# An antibody Fv against a transcriptional regulator

The starting antibody Fv covered a patch of its target, a transcriptional regulator, made up of a loop with aromatic, aliphatic and basic side chains, the strands flanking it and the start of a nearby helix. All structures and binding effects here were model predictions, and experiments might show something different.

Target: MIEKASDATARSRWAPAPDQLPGDLTELTGPTQGTVVLPLHLAWSGLRAFDLGDEKLLLGMYRIVLLNGRREDYTCYLDAAQLIAHWPILRKMLGRGVRTVWEDRFAQLQPAAAA

Starting design: VH: QVQLPESGPRLVKPSETLSLTCSVSGESVSNYQSIWTWIRQHPGKGLEWIGNINSRGRTIYSPSLKTRLTISIDTSKNQFYLRLNSATAADTAVYYCARYGSTIPDPVVSSDGMDVWGQGTTVTVSS VL: DIVMTQSPLSLPVTPGEPASISCRSSQSLQVAKGISLLDWYLQKPGQSPQLLIYLMSNRASGVPDRFSGSGSGTYFTLKISRVEAEDVGVYYCMQTIPGSFTFGQGTKVEIK

Predicted structure:
Amino acid sequence: MIEKASDATARSRWAPAPDQLPGDLTELTGPTQGTVVLPLHLAWSGLRAFDLGDEKLLLGMYRIVLLNGRREDYTCYLDAAQLIAHWPILRKMLGRGVRTVWEDRFAQLQPAAAA
Amino acid sequence: QVQLPESGPRLVKPSETLSLTCSVSGESVSNYQSIWTWIRQHPGKGLEWIGNINSRGRTIYSPSLKTRLTISIDTSKNQFYLRLNSATAADTAVYYCARYGSTIPDPVVSSDGMDVWGQGTTVTVSS
Amino acid sequence: DIVMTQSPLSLPVTPGEPASISCRSSQSLQVAKGISLLDWYLQKPGQSPQLLIYLMSNRASGVPDRFSGSGSGTYFTLKISRVEAEDVGVYYCMQTIPGSFTFGQGTKVEIK
Repeated sequence: MIEKASDATARSRWAPAPDQLPGDLTELTGPTQGTVVLPLHLAWSGLRAFDLGDEKLLLGMYRIVLLNGRREDYTCYLDAAQLIAHWPILRKMLGRGVRTVWEDRFAQLQPAAAA
Repeated sequence: QVQLPESGPRLVKPSETLSLTCSVSGESVSNYQSIWTWIRQHPGKGLEWIGNINSRGRTIYSPSLKTRLTISIDTSKNQFYLRLNSATAADTAVYYCARYGSTIPDPVVSSDGMDVWGQGTTVTVSS
Repeated sequence: DIVMTQSPLSLPVTPGEPASISCRSSQSLQVAKGISLLDWYLQKPGQSPQLLIYLMSNRASGVPDRFSGSGSGTYFTLKISRVEAEDVGVYYCMQTIPGSFTFGQGTKVEIK
């Protein structure tokens, strides 16, 4: 379900609806190693398999899942610790709409608070 | 139970547009995990993939048919469609619709394939 | 386009005996160790096709364990450990590399 964007918000029509995000990042229990083959609905064209031991491939898979996926895909393919650790790079790859929906929901993805 | 009956005119004249409907029941065509597929089988021959459409309306077409082919989806009617322009006798075939499905029980290996098929409908292109 | 070539095209069988069908692709379908983008389908007489094997070696739901798939990047085998009468029909391999799918020509399995 695509949430209707408003002119006054940072969300865009590519961003997932807020109810598509997990309730808590601990629900993200995806693989952290080995090779993952994404289903066709996520990896519509191009590469379908991702060796998570290669950081560029891990980032590529995470980007695909975050851009094209929904709640079931996030919990199946993303790992909480990996997402948090790589978020500084991933956030630059996602565009503002997707980035802000995730950052607004989860404190673990926000920049460290200034003292 | 997901069912995918095909329907449309059984006789098409050469140069006209071959148009078929797949009516989906037991599942929404807007299910983002499902990919909707057309396949055909010429008389006495094997299977030929025609193209796919996903719930967002993105399509991938067989290169041999791409210039004449349109696949579309109507979520309000829970249907998806095949249009093949400029029909010739070579387009005579049994046409199937199918679901290319994924299942989500295994995070390392995902299910992958055309797991539900329609019954098929014969289309003859003839004067 | 990826060309899929099946052998044999006709396979007479006796119930209770094993059967084997091969499929060769014109380019590698391997995407990971032990994983290739290759399905097997069976079309029984008068019926629509049905999925047997996906991703080279995984049986679809409800498919008996007498069916097994294996292979390499370009060479694939479907085995039936003991053929039953209901296994007659035409078997197709299909490659699923994103962008274009291709079926093999089919292998007709029939009782001797």

Binder residues carry H: for the heavy chain or L: for the light chain, and target residues have no prefix. Numbering runs sequentially along each chain and follows no antibody scheme.

At the start, CDR-H1 lay against L40, H41, W44, R70 and D73, while CDR-H2 gathered around W44. CDR-H3 reached P39, L40, R48 and E72, and the light chain met T35, V37, L40, S45, R48 and A49. Each mutant was built on the working design, the best one up to that point, and compared with it.

1. The mutant with H:I35F, H:I60L, H:Y100F and L:L37V ranked far worse than the starting design. The original side chains had rested on the central loop: H:I35 on L40 and W44, H:I60 on W44, H:Y100 on L40, and L:L37 on R48. The mutant could not be placed on the target with confidence, so its contacts were unknown. Reshaping several close-fitting side chains at once may have spoiled the fit, but no single swap could be blamed.

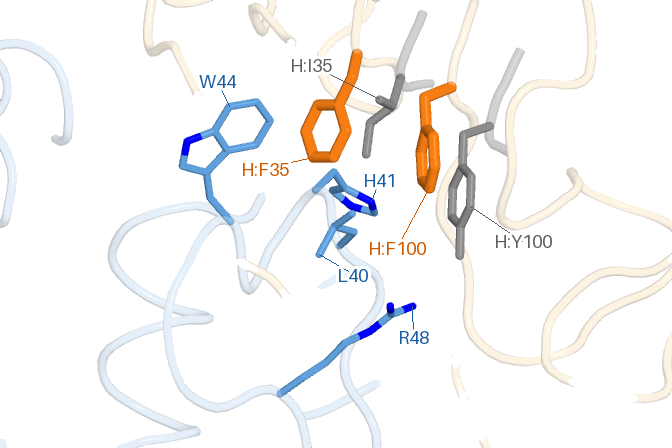
H:I35F and H:Y100F near target L40, H41, W44 and R48, with old side chains in gray, new ones in orange and target residues in blue. These views use one predicted model apiece and draw its polar contacts as dashes; a bond that most other predictions lack is treated as absent in the text.

2. Pairing H:I60V with L:L37Y was predicted to weaken binding greatly. In CDR-H2, the smaller valine still lay against W44. In CDR-L1, the tyrosine kept the leucine's contact with R48 and added a hydrogen bond to its backbone. Elsewhere, H:N52 settled against W44 and H:P105 against Y77. These apparent gains did not explain the drop, and the pair was discarded.

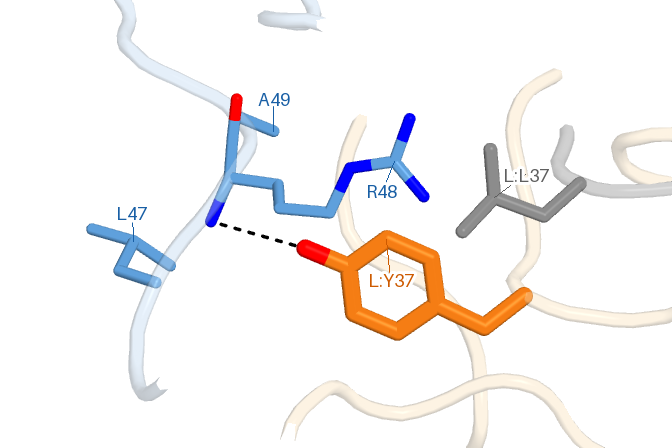
L:L37Y beside target L47, R48 and A49.

3. With H:Y32F, H:N52V, L:P98L and L:F101N, predicted binding was reduced. Phenylalanine at H:32 in CDR-H1 stayed against H41, R70 and D73 but lacked the hydroxyl to hydrogen-bond with D73. In CDR-L3, the leucine kept L40 and reached W44 but gave up the proline's contacts with S45 and R48, while L:F101N removed a faint touch on L40. L:L37 also came away from R48. These losses may have outweighed the closer contact of H:V52 with W44 and new hydrogen bonds from H:V108 to the V37 backbone and from H:S110 to R48.

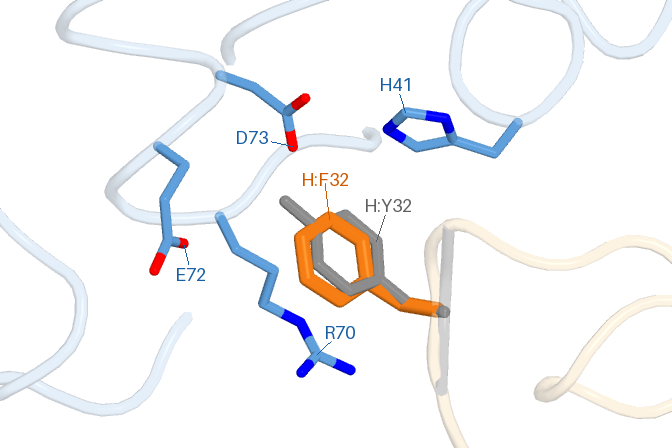
H:Y32F among target H41, R70, E72 and D73.

4. H:S110W left predicted binding essentially unchanged. The serine in CDR-H3 had made no lasting contact, whereas the tryptophan spread across V37, L38 and P39, and H:N52 moved against W44. There was evidently room for a large ring, but covering more nonpolar surface brought no clear benefit, and the serine stayed.

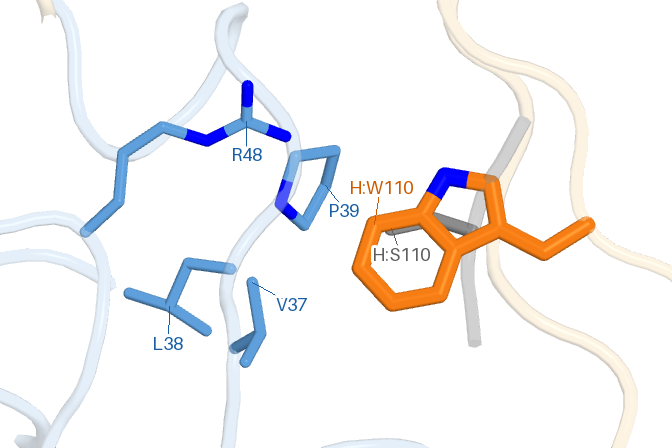
H:S110W by target V37, L38, P39 and R48, with the old binder overlaid on the new pose.

5. The combination of H:I35L and H:S110K scored below the working design. Leucine in CDR-H1 preserved the contacts with L40 and W44 and added H41, while the lysine, like the serine before it, found no steady partner. The contacts offered no clear explanation. Either the altered branching at H:35 or an added positive charge in the vicinity of R48 might have been unfavorable.

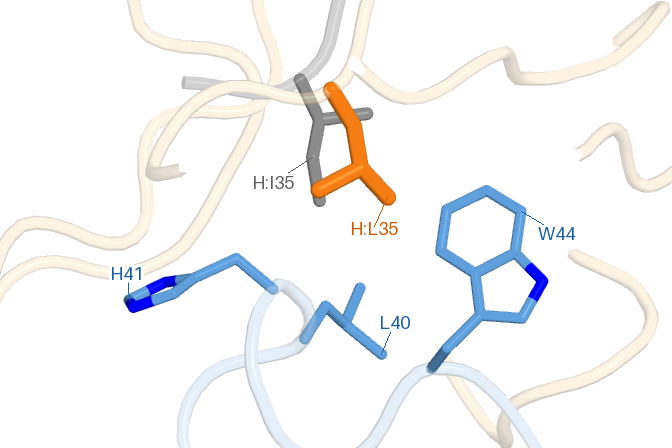
H:I35L next to target L40, H41 and W44.

6. H:D112Y was predicted to destabilize the complex. The aspartate in CDR-H3 had formed a salt bridge with R48. Tyrosine lost it and leaned on P39, while L:F101 came against L40. The new nonpolar contacts apparently could not replace a negative charge paired with the arginine.

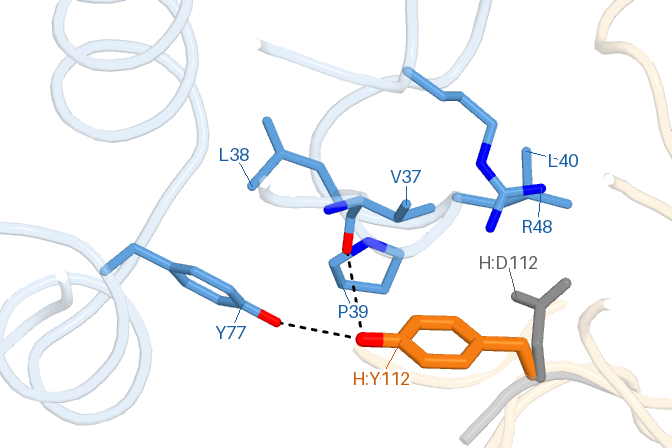
H:D112Y with target V37, L38, P39, L40, R48 and Y77.

7. H:D112G also ranked worse. Glycine had no steady contact with the target, so the salt bridge was again lost. H:I104 left E72 as well, and relief of a close approach between the like charges of H:R56 and R70 did not compensate. Since both a bulky and a minimal replacement fell short, the missing carboxylate was the likeliest common cause, though glycine may also have loosened the loop.

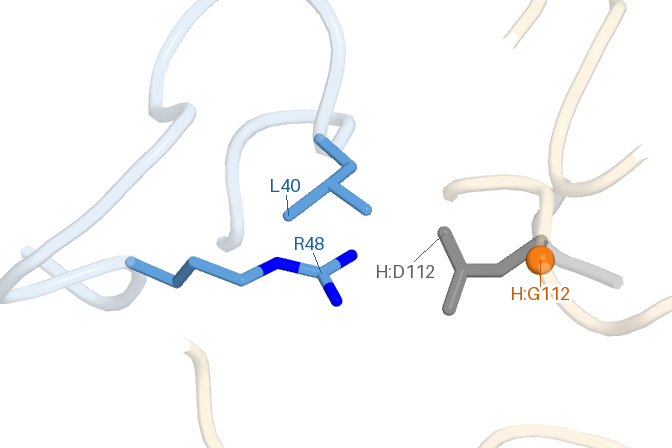
H:D112G near target L40 and R48.

8. Predicted binding fell for the mutant carrying H:Y32L, H:R58N, H:T59S and L:A32V. Leucine at H:32 touched H41, G69 and R70 but lost D73 entirely, hydrogen bond included, and H:I104 left E72. The other swaps kept their partners: H:N58 lay on W44, H:S59 only grazed it, and L:V32 stayed on T35. As in mutant 3, losing the bond to D73 was a plausible cause, although neither mutant tested it alone.

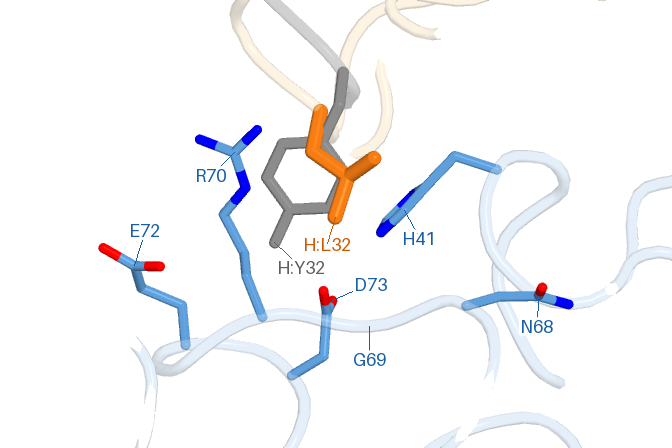
H:Y32L among target H41, N68, G69, R70, E72 and D73.

9. H:Y32H scored about level with the working design. Histidine kept the contacts with H41 and R70 and, unlike phenylalanine or leucine, still hydrogen-bonded to D73. Elsewhere, H:R56 bonded to the L67 backbone, H:N52 met W44 and L:F101 met L40. The result suggested that a ring able to donate a hydrogen bond suited this position. With no clear gain, tyrosine was retained.

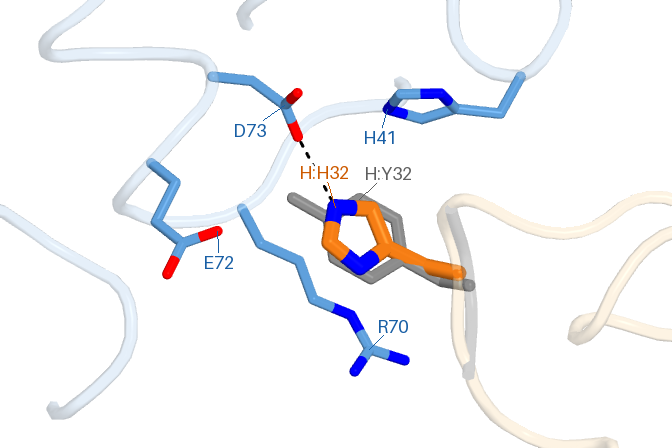
H:Y32H among target H41, R70, E72 and D73.

10. H:I60H was predicted to strengthen binding. Isoleucine had offered W44 only a nonpolar surface. Histidine still lay against it and also hydrogen-bonded to both its side chain and its backbone, while H:P105 gained contact with Y77. A tryptophan has a polar NH as well as a broad ring, and the imidazole seemed to suit that mixed character. This mutant became the working design.

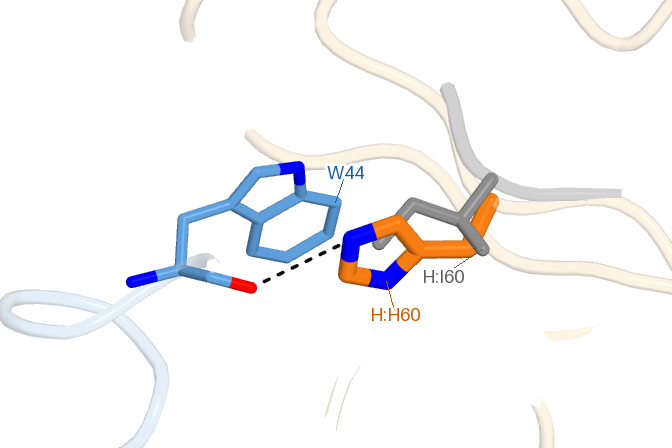
H:I60H beside target W44, with the old binder overlaid on the new pose.

11. Together, H:H60S, H:S102N, L:V31I and L:A32R scored far below the new working design, and the binder shifted on the target. Serine at H:60 kept a hydrogen bond to W44 but lost the packing and the backbone bond. H:N102 rested on P39, where the serine had only brushed P39, L40 and H41. In CDR-L1, L:I31 added V37 to its contact with A49, and L:R32 stayed on T35, bonded to its backbone and reached V37. The looser hold on W44 probably contributed, but crowding along the strand could also have moved the binder.

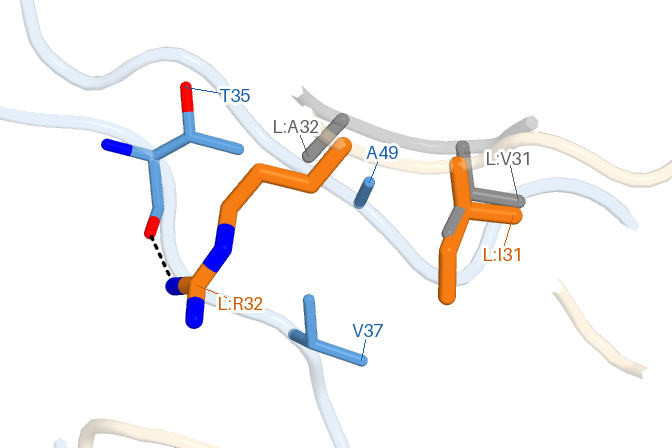
L:A32R and L:V31I against target T35, V37 and A49.

12. A large predicted destabilization followed H:N54S, H:R58H, H:P105R and H:D112Y, again with a shifted pose. Both new CDR-H2 residues remained on W44. Arginine at H:105 kept the proline's contact with C76 but lost Y77. The tyrosine lay along V37, L38 and P39 and bonded to the V37 backbone, at the cost of the R48 salt bridge. That loss echoed mutants 6 and 7, though the other swaps may have deepened the drop.

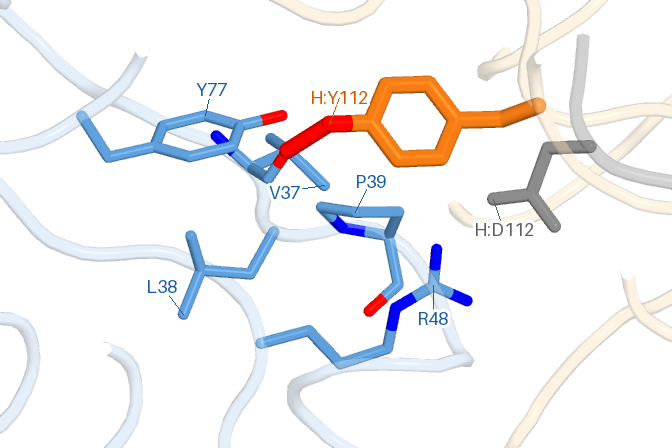
H:D112Y with target V37, L38, P39, R48 and Y77.

13. H:S55Y with H:D112E improved predicted binding. The serine in CDR-H2 had no steady partner, but tyrosine reached W14 on a target helix, widening the interface. Glutamate preserved the salt bridge to R48 with a longer side chain. Around them, H:S102 packed against and hydrogen-bonded to H41, and H:I104 met Y77, while H:I35 left H41 and H:R56 left N68. The gain could have come from the aromatic contact, a better-placed charge or both. Both swaps entered the working design.

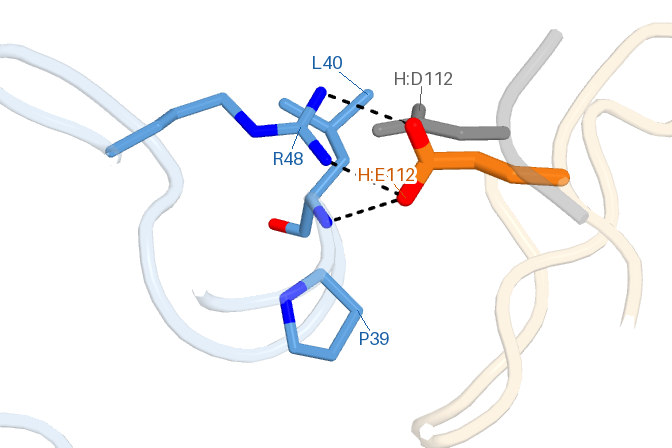
H:D112E near target P39, L40 and R48.

14. The mutant with H:Q33L, H:P105I, H:D106S and H:M114I ranked better than the working design. Leucine in CDR-H1 stayed on H41 but gave up the glutamine's hydrogen bond to E72, and H:I104 also left E72. The CDR-H3 swaps made little direct contact: H:I105 lost the proline's faint touch on Y77, H:S106 grazed C76 and Y77, and H:114 remained without a partner. However, the unchanged H:P107 now lay against P31 and C76 and formed a backbone-to-backbone hydrogen bond with V37. The swaps may therefore have acted indirectly, by letting CDR-H3 settle differently. They were kept as a set.

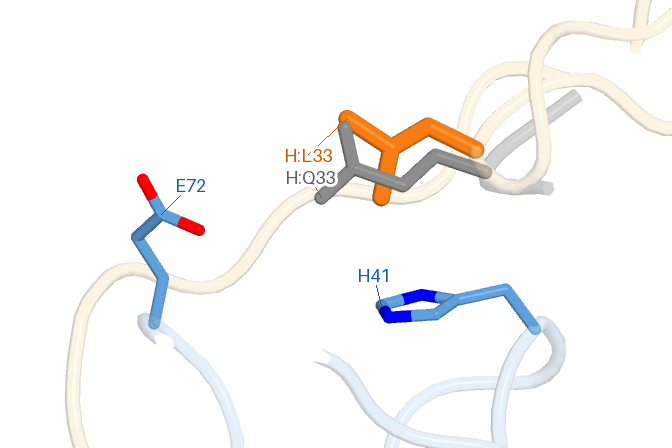
H:Q33L beside target H41 and E72.

Mutant 14 was the best design overall and ranked far better than the start, with a confidently modelled interface. It carried H:Q33L, H:S55Y, H:I60H, H:P105I, H:D106S, H:D112E and H:M114I, and its light chain was unchanged.

Final design: VH: QVQLPESGPRLVKPSETLSLTCSVSGESVSNYLSIWTWIRQHPGKGLEWIGNINYRGRTHYSPSLKTRLTISIDTSKNQFYLRLNSATAADTAVYYCARYGSTIISPVVSSEGIDVWGQGTTVTVSS VL: DIVMTQSPLSLPVTPGEPASISCRSSQSLQVAKGISLLDWYLQKPGQSPQLLIYLMSNRASGVPDRFSGSGSGTYFTLKISRVEAEDVGVYYCMQTIPGSFTFGQGTKVEIK

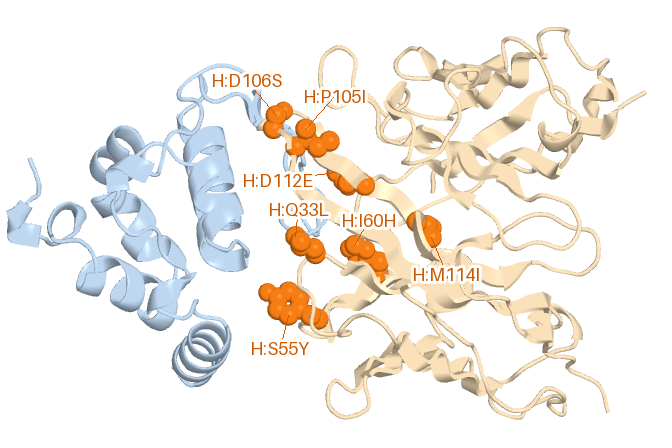
The final complex, with the target in pale blue, the binder in pale orange and side chains that differ from the start as orange spheres.

The predictions favored a binder anchored on the loop from P39 to R48. The best-supported preferences were histidine at H:60, to pack on and hydrogen-bond with W44, and an acidic side chain at H:112, to pair with R48. At H:32, tyrosine or histidine served as a polar ring bonding to D73. H:I35, H:Y100, L:L37 and L:P98 supplied packing around L40, W44 and R48, and H:S102 supplied hydrogen bonds to H41. Tyrosine at H:55 against W14, and a CDR-H3 that laid H:I104 and H:P107 on C76 and Y77, were also favored, though both arose from combined swaps.

The predictions argued against removing the charge at H:112 and, less directly, against nonpolar side chains at H:32, small ones at H:60 and reshaping several residues around the central loop at once. Extra contact alone, such as that from a bulky ring at H:110, was not enough to improve predicted binding.